A lone tryptophan sits on a strand of the target, a TfoX N-terminal domain-containing protein from Chloroflexota. Together with nearby methionines, a phenylalanine and a leucine, it forms a nonpolar patch edged by charged side chains.

Target sequence: MAYNQTLAERVHTILKDEGVVEKKMFGGVDYLLNGNMACGVHGENLIVRVGEERYEEILTHPLAKPFDLTGKPMTGWVEILPTGTSRDVDLAGWVRTGIAYARSLPSKK

The starting design is a helical minibinder of 74 residues: HPETARERAERREEVAYAVGFALLDELPDPDLARFLRQQGLEQHLAFLRRVRRLPFAERRRRVNEAVAIVDRSL

Folding the sequences together gives this model.
């Protein structure tokens, strides 16, 4: 297991009534709303899909950094460092940001 | 320098996560292709592209099986 399971359990608790599907994958766990990834846990970090409109603003946050999956930043995706999710209110804010964006997307089902 | 066991484990997890993202339509094909080439896994690209042609629900069901096929090359 290459991800913080306690963080994932906290995210699961926030999302339990949102209609998401939890997808455990080698290397992480992800939460999909209508087939669209909203957020996930990879290593010690929360991954959040924020979308292109808010991307540059959100990157001004000191604890958010570009999500670089393949050596190239993925526009509209951020990683939140562990200190940015230590408080429940902060974690919930990030998770709900990802859900709100994913809800705006066409269903992939 | 030689790849440590920790670095190797981390690379295997990165590969798995990238393949998974691609099969769930969250990583574009050009980025997958570049990444696989960088990792010496370009031989799997045709296979992964065939999986991506399946309906989304089928890809979601098969994502971990497809990742395991790629992982056997590591």
């Amino acid at each position: 297991m290459a991800y913080n399971q306690t963080l994932a359990e906290r995210v699961h608790t926030i999302l339990k009534d949102e209609g998401v599907v939890e997808k455990k994958m080698f290397g992480g766990v992800d939460y999909l709303l209508n087939g669209n990834m909203a957020c996930g846990v990879h290593g010690e970090n929360l991954i959040v899909r924020v979308g292109e409109e808010r991307y540059e603003e959100i990157l001004t946050h000191p604890l958010a950094k570009p999500f670089d999956l393949t050596g190239k930043p993925m526009t509209g995706w951020v990683e939140i460092l562990p200190t940015g999710t230590s408080r429940d209110v902060d974690l919930a804010g990030w998770v709900r940001t990802g859900i709100a964006y994913a809800r705006s997307l066409p269903s992939k089902k | 320098h030689p790849e440590t066991a920790r670095e190797r484990a981390e690379r295997r997890e990165e590969v798995a996560y990238a393949v998974g993202f691609a099969l769930l339509d969250e990583l574009p094909d050009p980025d997958l292709a570049r990444f696989l080439r960088q990792q010496g896994l370009e031989q799997h690209l045709a296979f992964l592209r065939r999986v991506r042609r399946l309906p989304f629900a089928e890809r979601r069901r098969r994502v971990n099986e497809a990742v395991a096929i790629v992982d056997r090359s590591l």

All structures and binding outcomes here are computed, and none has been checked by experiment.

The binder's first helix lays Y17 and F21 across the site, with F21 reaching that tryptophan, target W77. The following loop and helix 2 meet the target around T70, while helix 4 runs past target K23. Each round edits the incumbent, the best design so far.

Round 1. What does R60F, in helix 4, do?

Prediction: The modelled interaction gets stronger, and R60F is carried forward. Both arginine and phenylalanine make a backbone hydrogen bond to target K23, but the ring also rests against target V21, K23 and L32. A nonpolar side chain probably suits these carbon-rich surfaces better than a positive one beside a lysine.

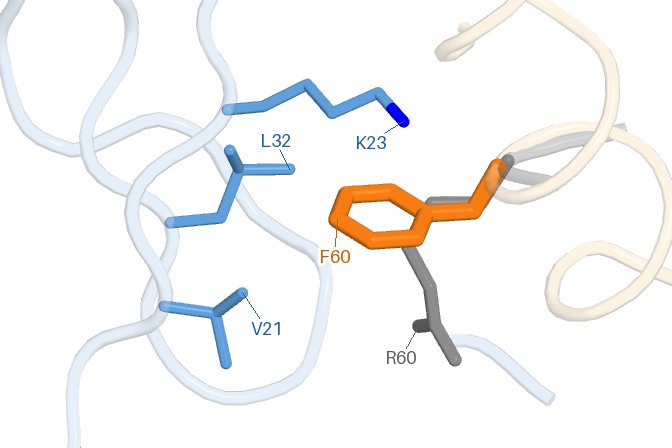
R60F beside target V21, K23 and L32, with the old side chain gray, the new one orange and target residues blue. These views use one predicted model apiece and draw its polar contacts as dashes; the text goes by what most predictions agree on, which may be fewer bonds.

Round 2. How does Q38Y, in helix 2, fare?

Prediction: It scores far below the incumbent and is dropped. The glutamine only grazes target T70. The tyrosine variant cannot be placed reliably on the target, so no contacts explain the fall.

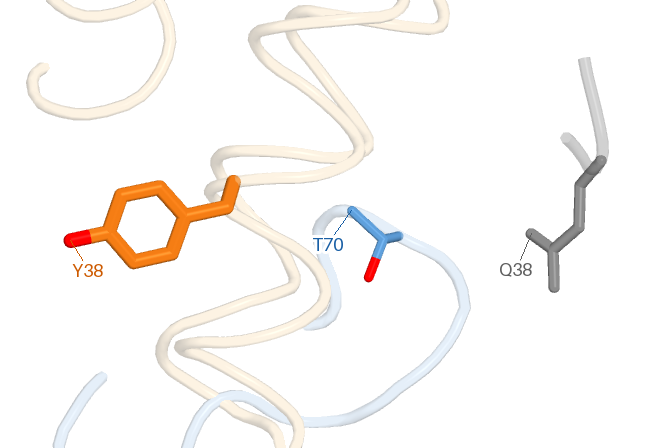
Q38Y near target T70, with the variant laid onto the earlier design's pose.

Round 3. What follows from L24D, at the end of helix 1?

Prediction: The edit is predicted to weaken binding, so leucine stays. The backbone hydrogen bond to target K108 survives, and the aspartate gains a salt bridge with target K23, but it also lies close to the negative target D30. Binder F60 loses its hydrogen bond to K23 as well. Repulsion and that loss may outweigh the new bridge.

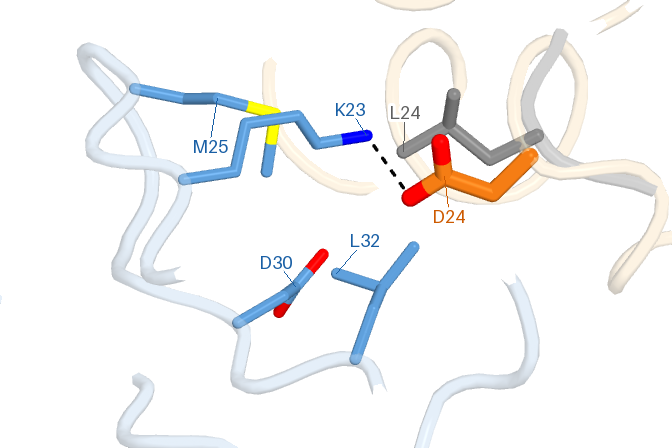
L24D among target K23, M25, D30 and L32.

Round 4. What happens when E14R reverses a charge on helix 1?

Prediction: This is predicted to improve binding, and E14R joins the incumbent. The glutamate has no lasting contact with the target, whereas arginine lies against target L69 and hydrogen-bonds to its backbone. Its long stem and hydrogen-donating tip appear to bring this target loop within reach.

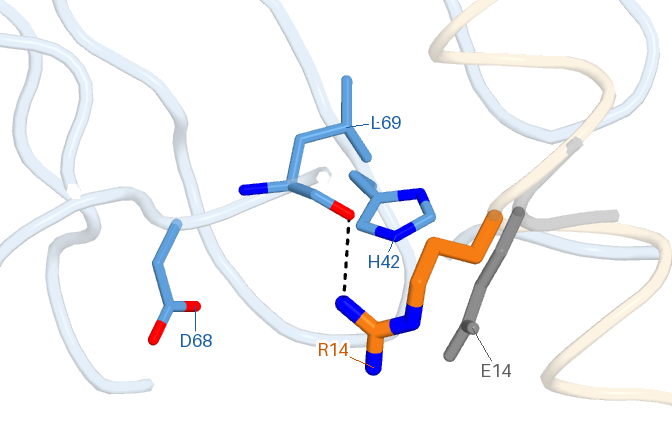
E14R with target H42, D68 and L69.

Round 5. Where does Y17R, in helix 1, leave the design?

Prediction: It scores about level with the incumbent, which keeps tyrosine. That ring touches target M25, G27, G28, D30, H42, F67 and L69, and the residue hydrogen-bonds to D30. Arginine retains H42 and L69 and bonds to the backbone of target G27, while binder F21 picks up H42. The tyrosine's broad footprint seems more replaceable than it looks.

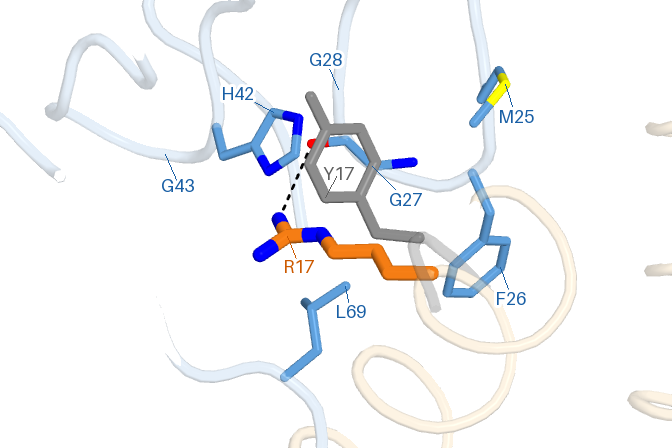
Y17R amid target M25, F26, G27, G28, H42 and L69.

Round 6. What comes of R12I+D25W, in helix 1 and the loop after it?

Prediction: The modelled interaction is about as strong as before, and neither edit is kept. Position 12 gives up a faint touch on target F26. At position 25, an aspartate that skims target K108 becomes a tryptophan that hydrogen-bonds to target D30 and covers L32, N36 and M37. Other contacts shift too: binder L24 and E26 lose their hydrogen bonds to target K108 and M37, so gains and losses may cancel.

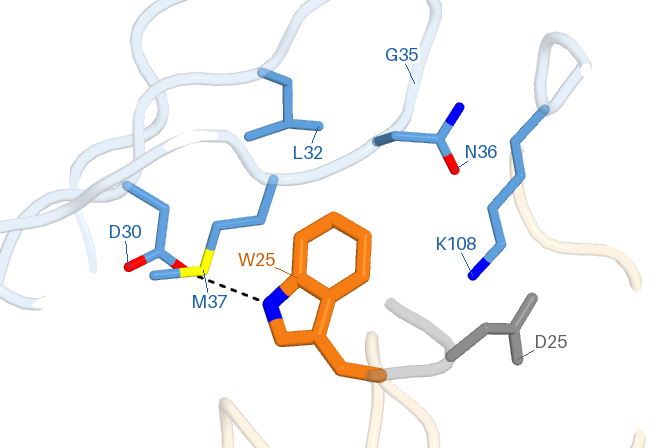
D25W with target D30, L32, N36, M37 and K108.

Round 7. How does F60L compare in helix 4?

Prediction: Predicted binding is essentially unchanged, and the incumbent stands. Leucine keeps the backbone hydrogen bond and packing with target K23, though it lacks the ring's contacts with target V21 and L32. Apparently an aromatic ring is not required here.

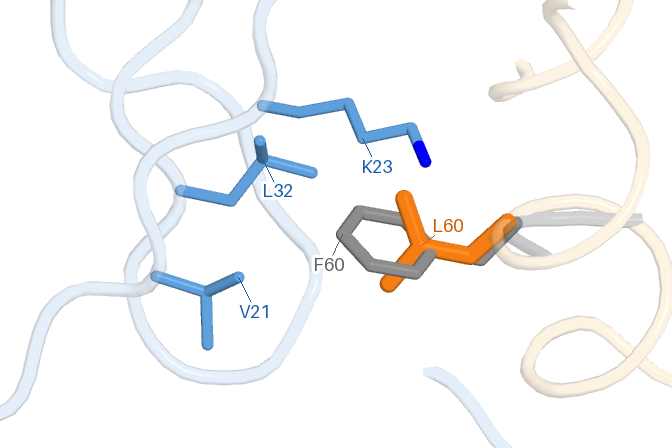
F60L next to target V21, K23 and L32.

Round 8. What is the effect of Y17L on helix 1?

Prediction: The variant roughly ties with the incumbent and is set aside. Leucine holds on to target H42 and L69 only, with no hydrogen bond to target D30. Tyrosine, arginine and leucine all reach H42 and L69, which suggests that these may be the contacts that matter.

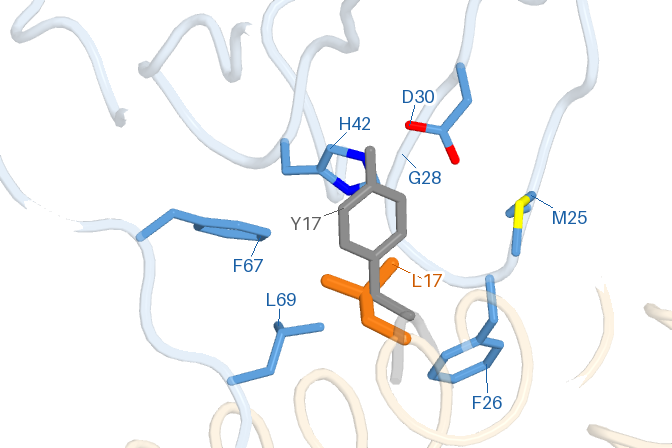
Y17L with target M25, D30, H42, F67 and L69.

Round 9. What if helix 2 takes D31Y+R34V?

Prediction: Modelled binding holds steady, and the pair is not adopted. Binder D31's salt bridge with target K72 gives way to a tyrosine that just brushes target T70. Valine loses R34's hydrogen bond to T70, but also removes a positive charge from beside K72. These polar contacts may be worth little on balance.

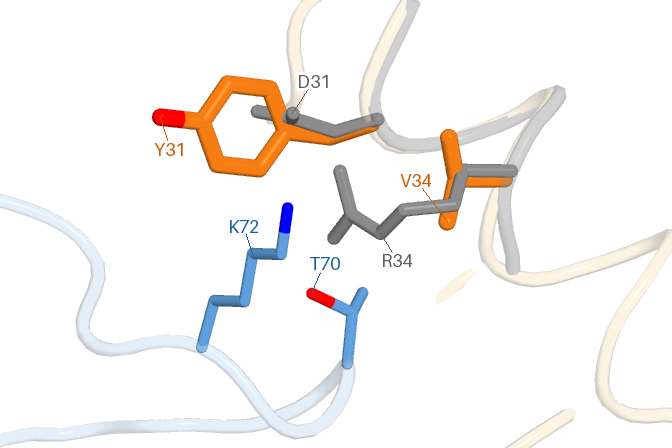
D31Y+R34V opposite target T70 and K72.

Round 10. How does E13A+F60L, spanning helices 1 and 4, turn out?

Prediction: The pair is predicted to boost binding, and both edits enter the incumbent. Glutamate 13 presses on target A2 and F26, while alanine only lightly meets these and target G27 and H42. Binder Y17 gains a hydrogen bond to the backbone of target V29, and L60 sits against target K23 and L32. Since F60L alone is neutral in round 7, E13A looks responsible, perhaps because a small side chain lets helix 1 settle more comfortably.

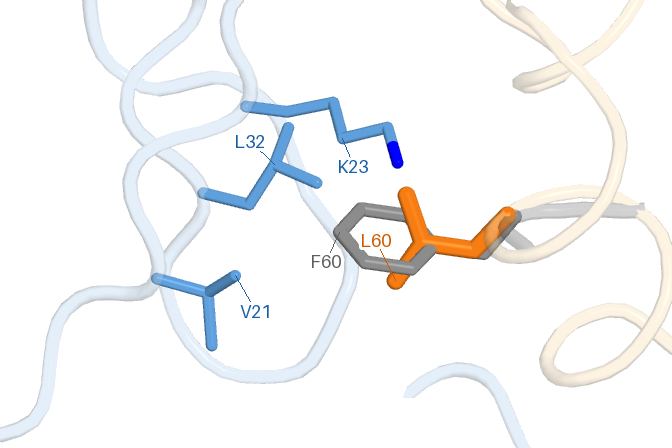
F60L, one edit of the pair, with target V21, K23 and L32.

Round 11. What does A16I bring to helix 1?

Prediction: The modelled interaction gets weaker, so alanine remains. Either side chain contacts target F26, but with isoleucine, binder R14 stops packing against target L69, and binder Y17 leaves target M25 and G28. The branched bulk may nudge the helix out of place.

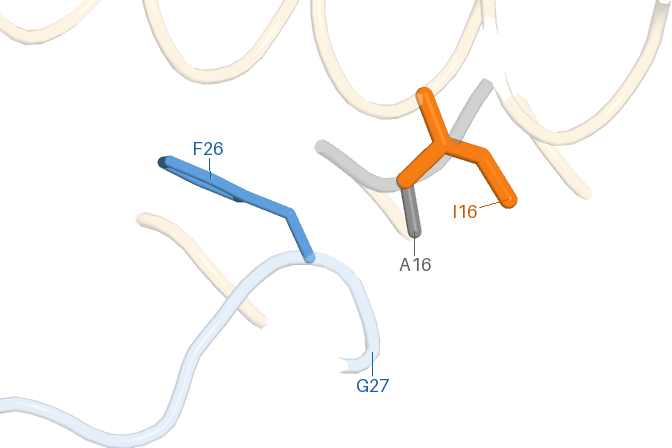
A16I beside target F26 and G27.

Round 12. What results from F21I+F35N, in helices 1 and 2?

Prediction: These edits are predicted to impair binding severely and are discarded. Isoleucine 21 still meets target M37, F67 and W77, but misses L69 and M74, which the ring reaches. Position 35 shifts from target T70 to L69, and binder Y17 and R14 lose their packing on L69. Poorer coverage of the nonpolar patch is a plausible cause, although neither edit can be blamed alone.

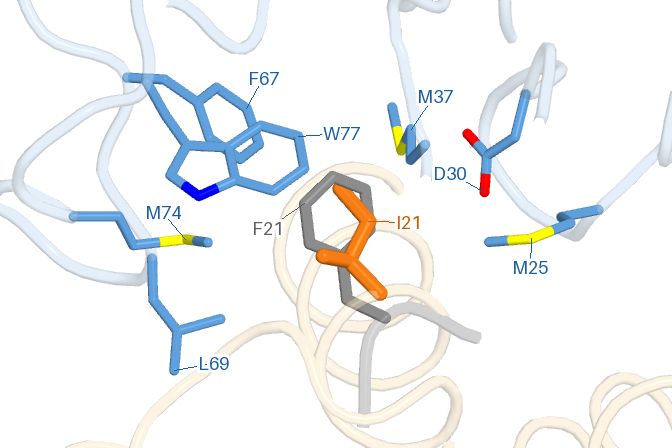
F21I facing target M37, F67, L69, M74 and W77.

Round 13. What does Q38Y do in helix 2 of the present incumbent?

Prediction: This time it scores about the same, and glutamine is retained. Tyrosine finds no stable partner in place of the glutamine's light touch on target T70. The contacts do not explain the contrast with round 2, so that result is no general rule against tyrosine here.

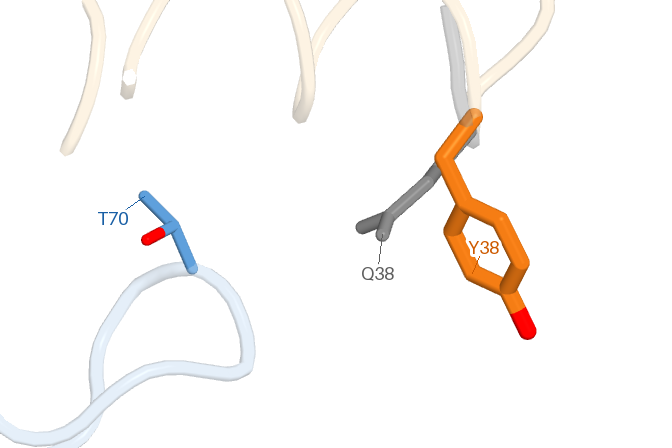
Q38Y and target T70.

Round 14. How does the design respond to E26I, in the loop after helix 1?

Prediction: Little change in binding is predicted, and the edit is left out. Isoleucine preserves the packing on target M37 and W77, but forfeits the glutamate's salt bridges with target R49 and K108 and its hydrogen bond to the M37 backbone. Binder D25 now pairs with K108, which may compensate.

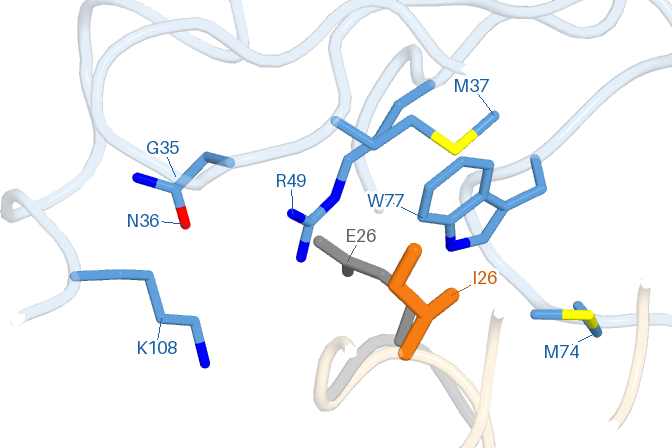
E26I among target M37, R49, M74, W77 and K108.

Round 15. What about D25L+N64S, in that loop and helix 4?

Prediction: The combination is predicted to diminish binding sharply and is rejected. In the incumbent, D25 hardly reaches target K108, while N64 hydrogen-bonds to the backbone of target K24 and leans on target M25. The variant has no trustworthy pose, so the cause, and each edit's share in it, stay unknown.

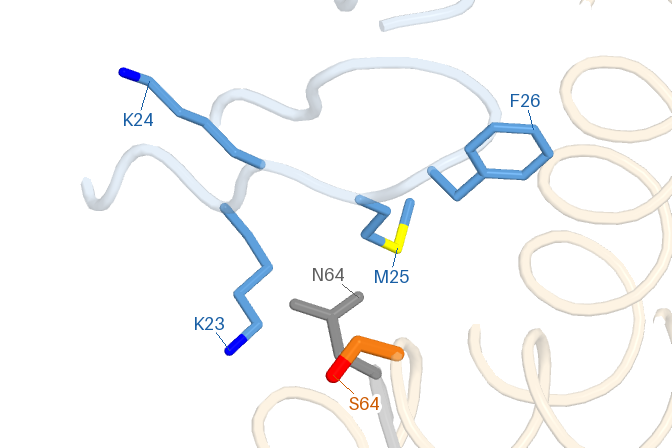
N64S near target K23, K24, M25 and F26, with the variant laid onto the earlier design's pose.

Round 16. Where does R34Q+L60D, in helices 2 and 4, land?

Prediction: It scores below the incumbent, which stays in place. Glutamine 34 loses the arginine's contacts with target T70 and K72. Aspartate 60 keeps the backbone hydrogen bond to target K23, but trades packing on K23 and L32 for a salt bridge with K23. That fits a nonpolar preference at position 60, though this round does not separate the edits.

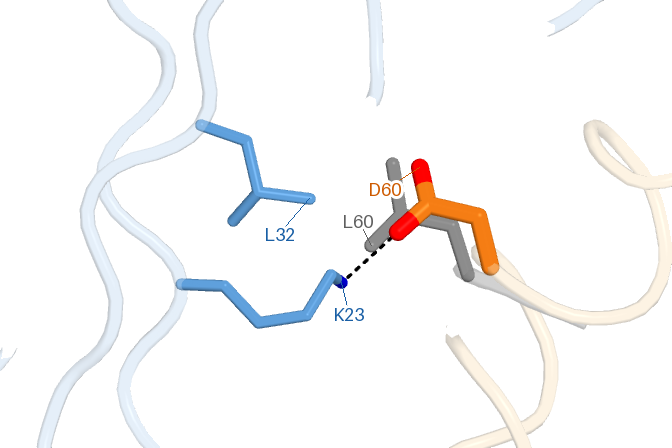
L60D beside target K23 and L32.

The best design overall is that of round 10, which carries E13A+E14R+R60L relative to the start. It scores far above the starting design, and its interface is modelled with confidence.

Final sequence: HPETARERAERRARVAYAVGFALLDELPDPDLARFLRQQGLEQHLAFLRRVRRLPFAERLRRVNEAVAIVDRSL

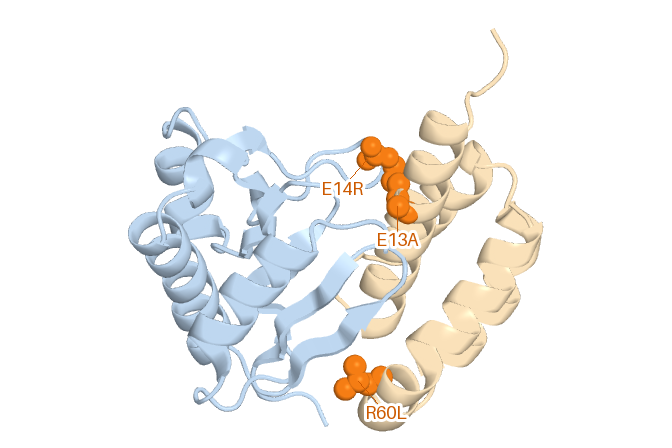
The final complex, with the target pale blue, the binder pale orange and the side chains from E13A+E14R+R60L as orange spheres.

What, then, does this target want from a binder? The predictions favor a nonpolar residue, leucine or phenylalanine, at binder position 60 against target K23 and L32. Along helix 1 they favor small alanines at 13 and 16, near target F26, and an arginine at 14 that reaches target L69. Binder F21 covers the patch around target W77 and F35 rests on target T70; both are best kept, since replacing them together is very costly in the models. The same caution applies to binder D25 and N64.

There is more freedom at binder position 17, where tyrosine, arginine and leucine all serve, and the salt bridges from binder 26 and 31 appear dispensable in the variants tried. The predictions argue against branched bulk at 16, and against aspartate at 24 and probably at 60, even though each aspartate forms a salt bridge with target K23.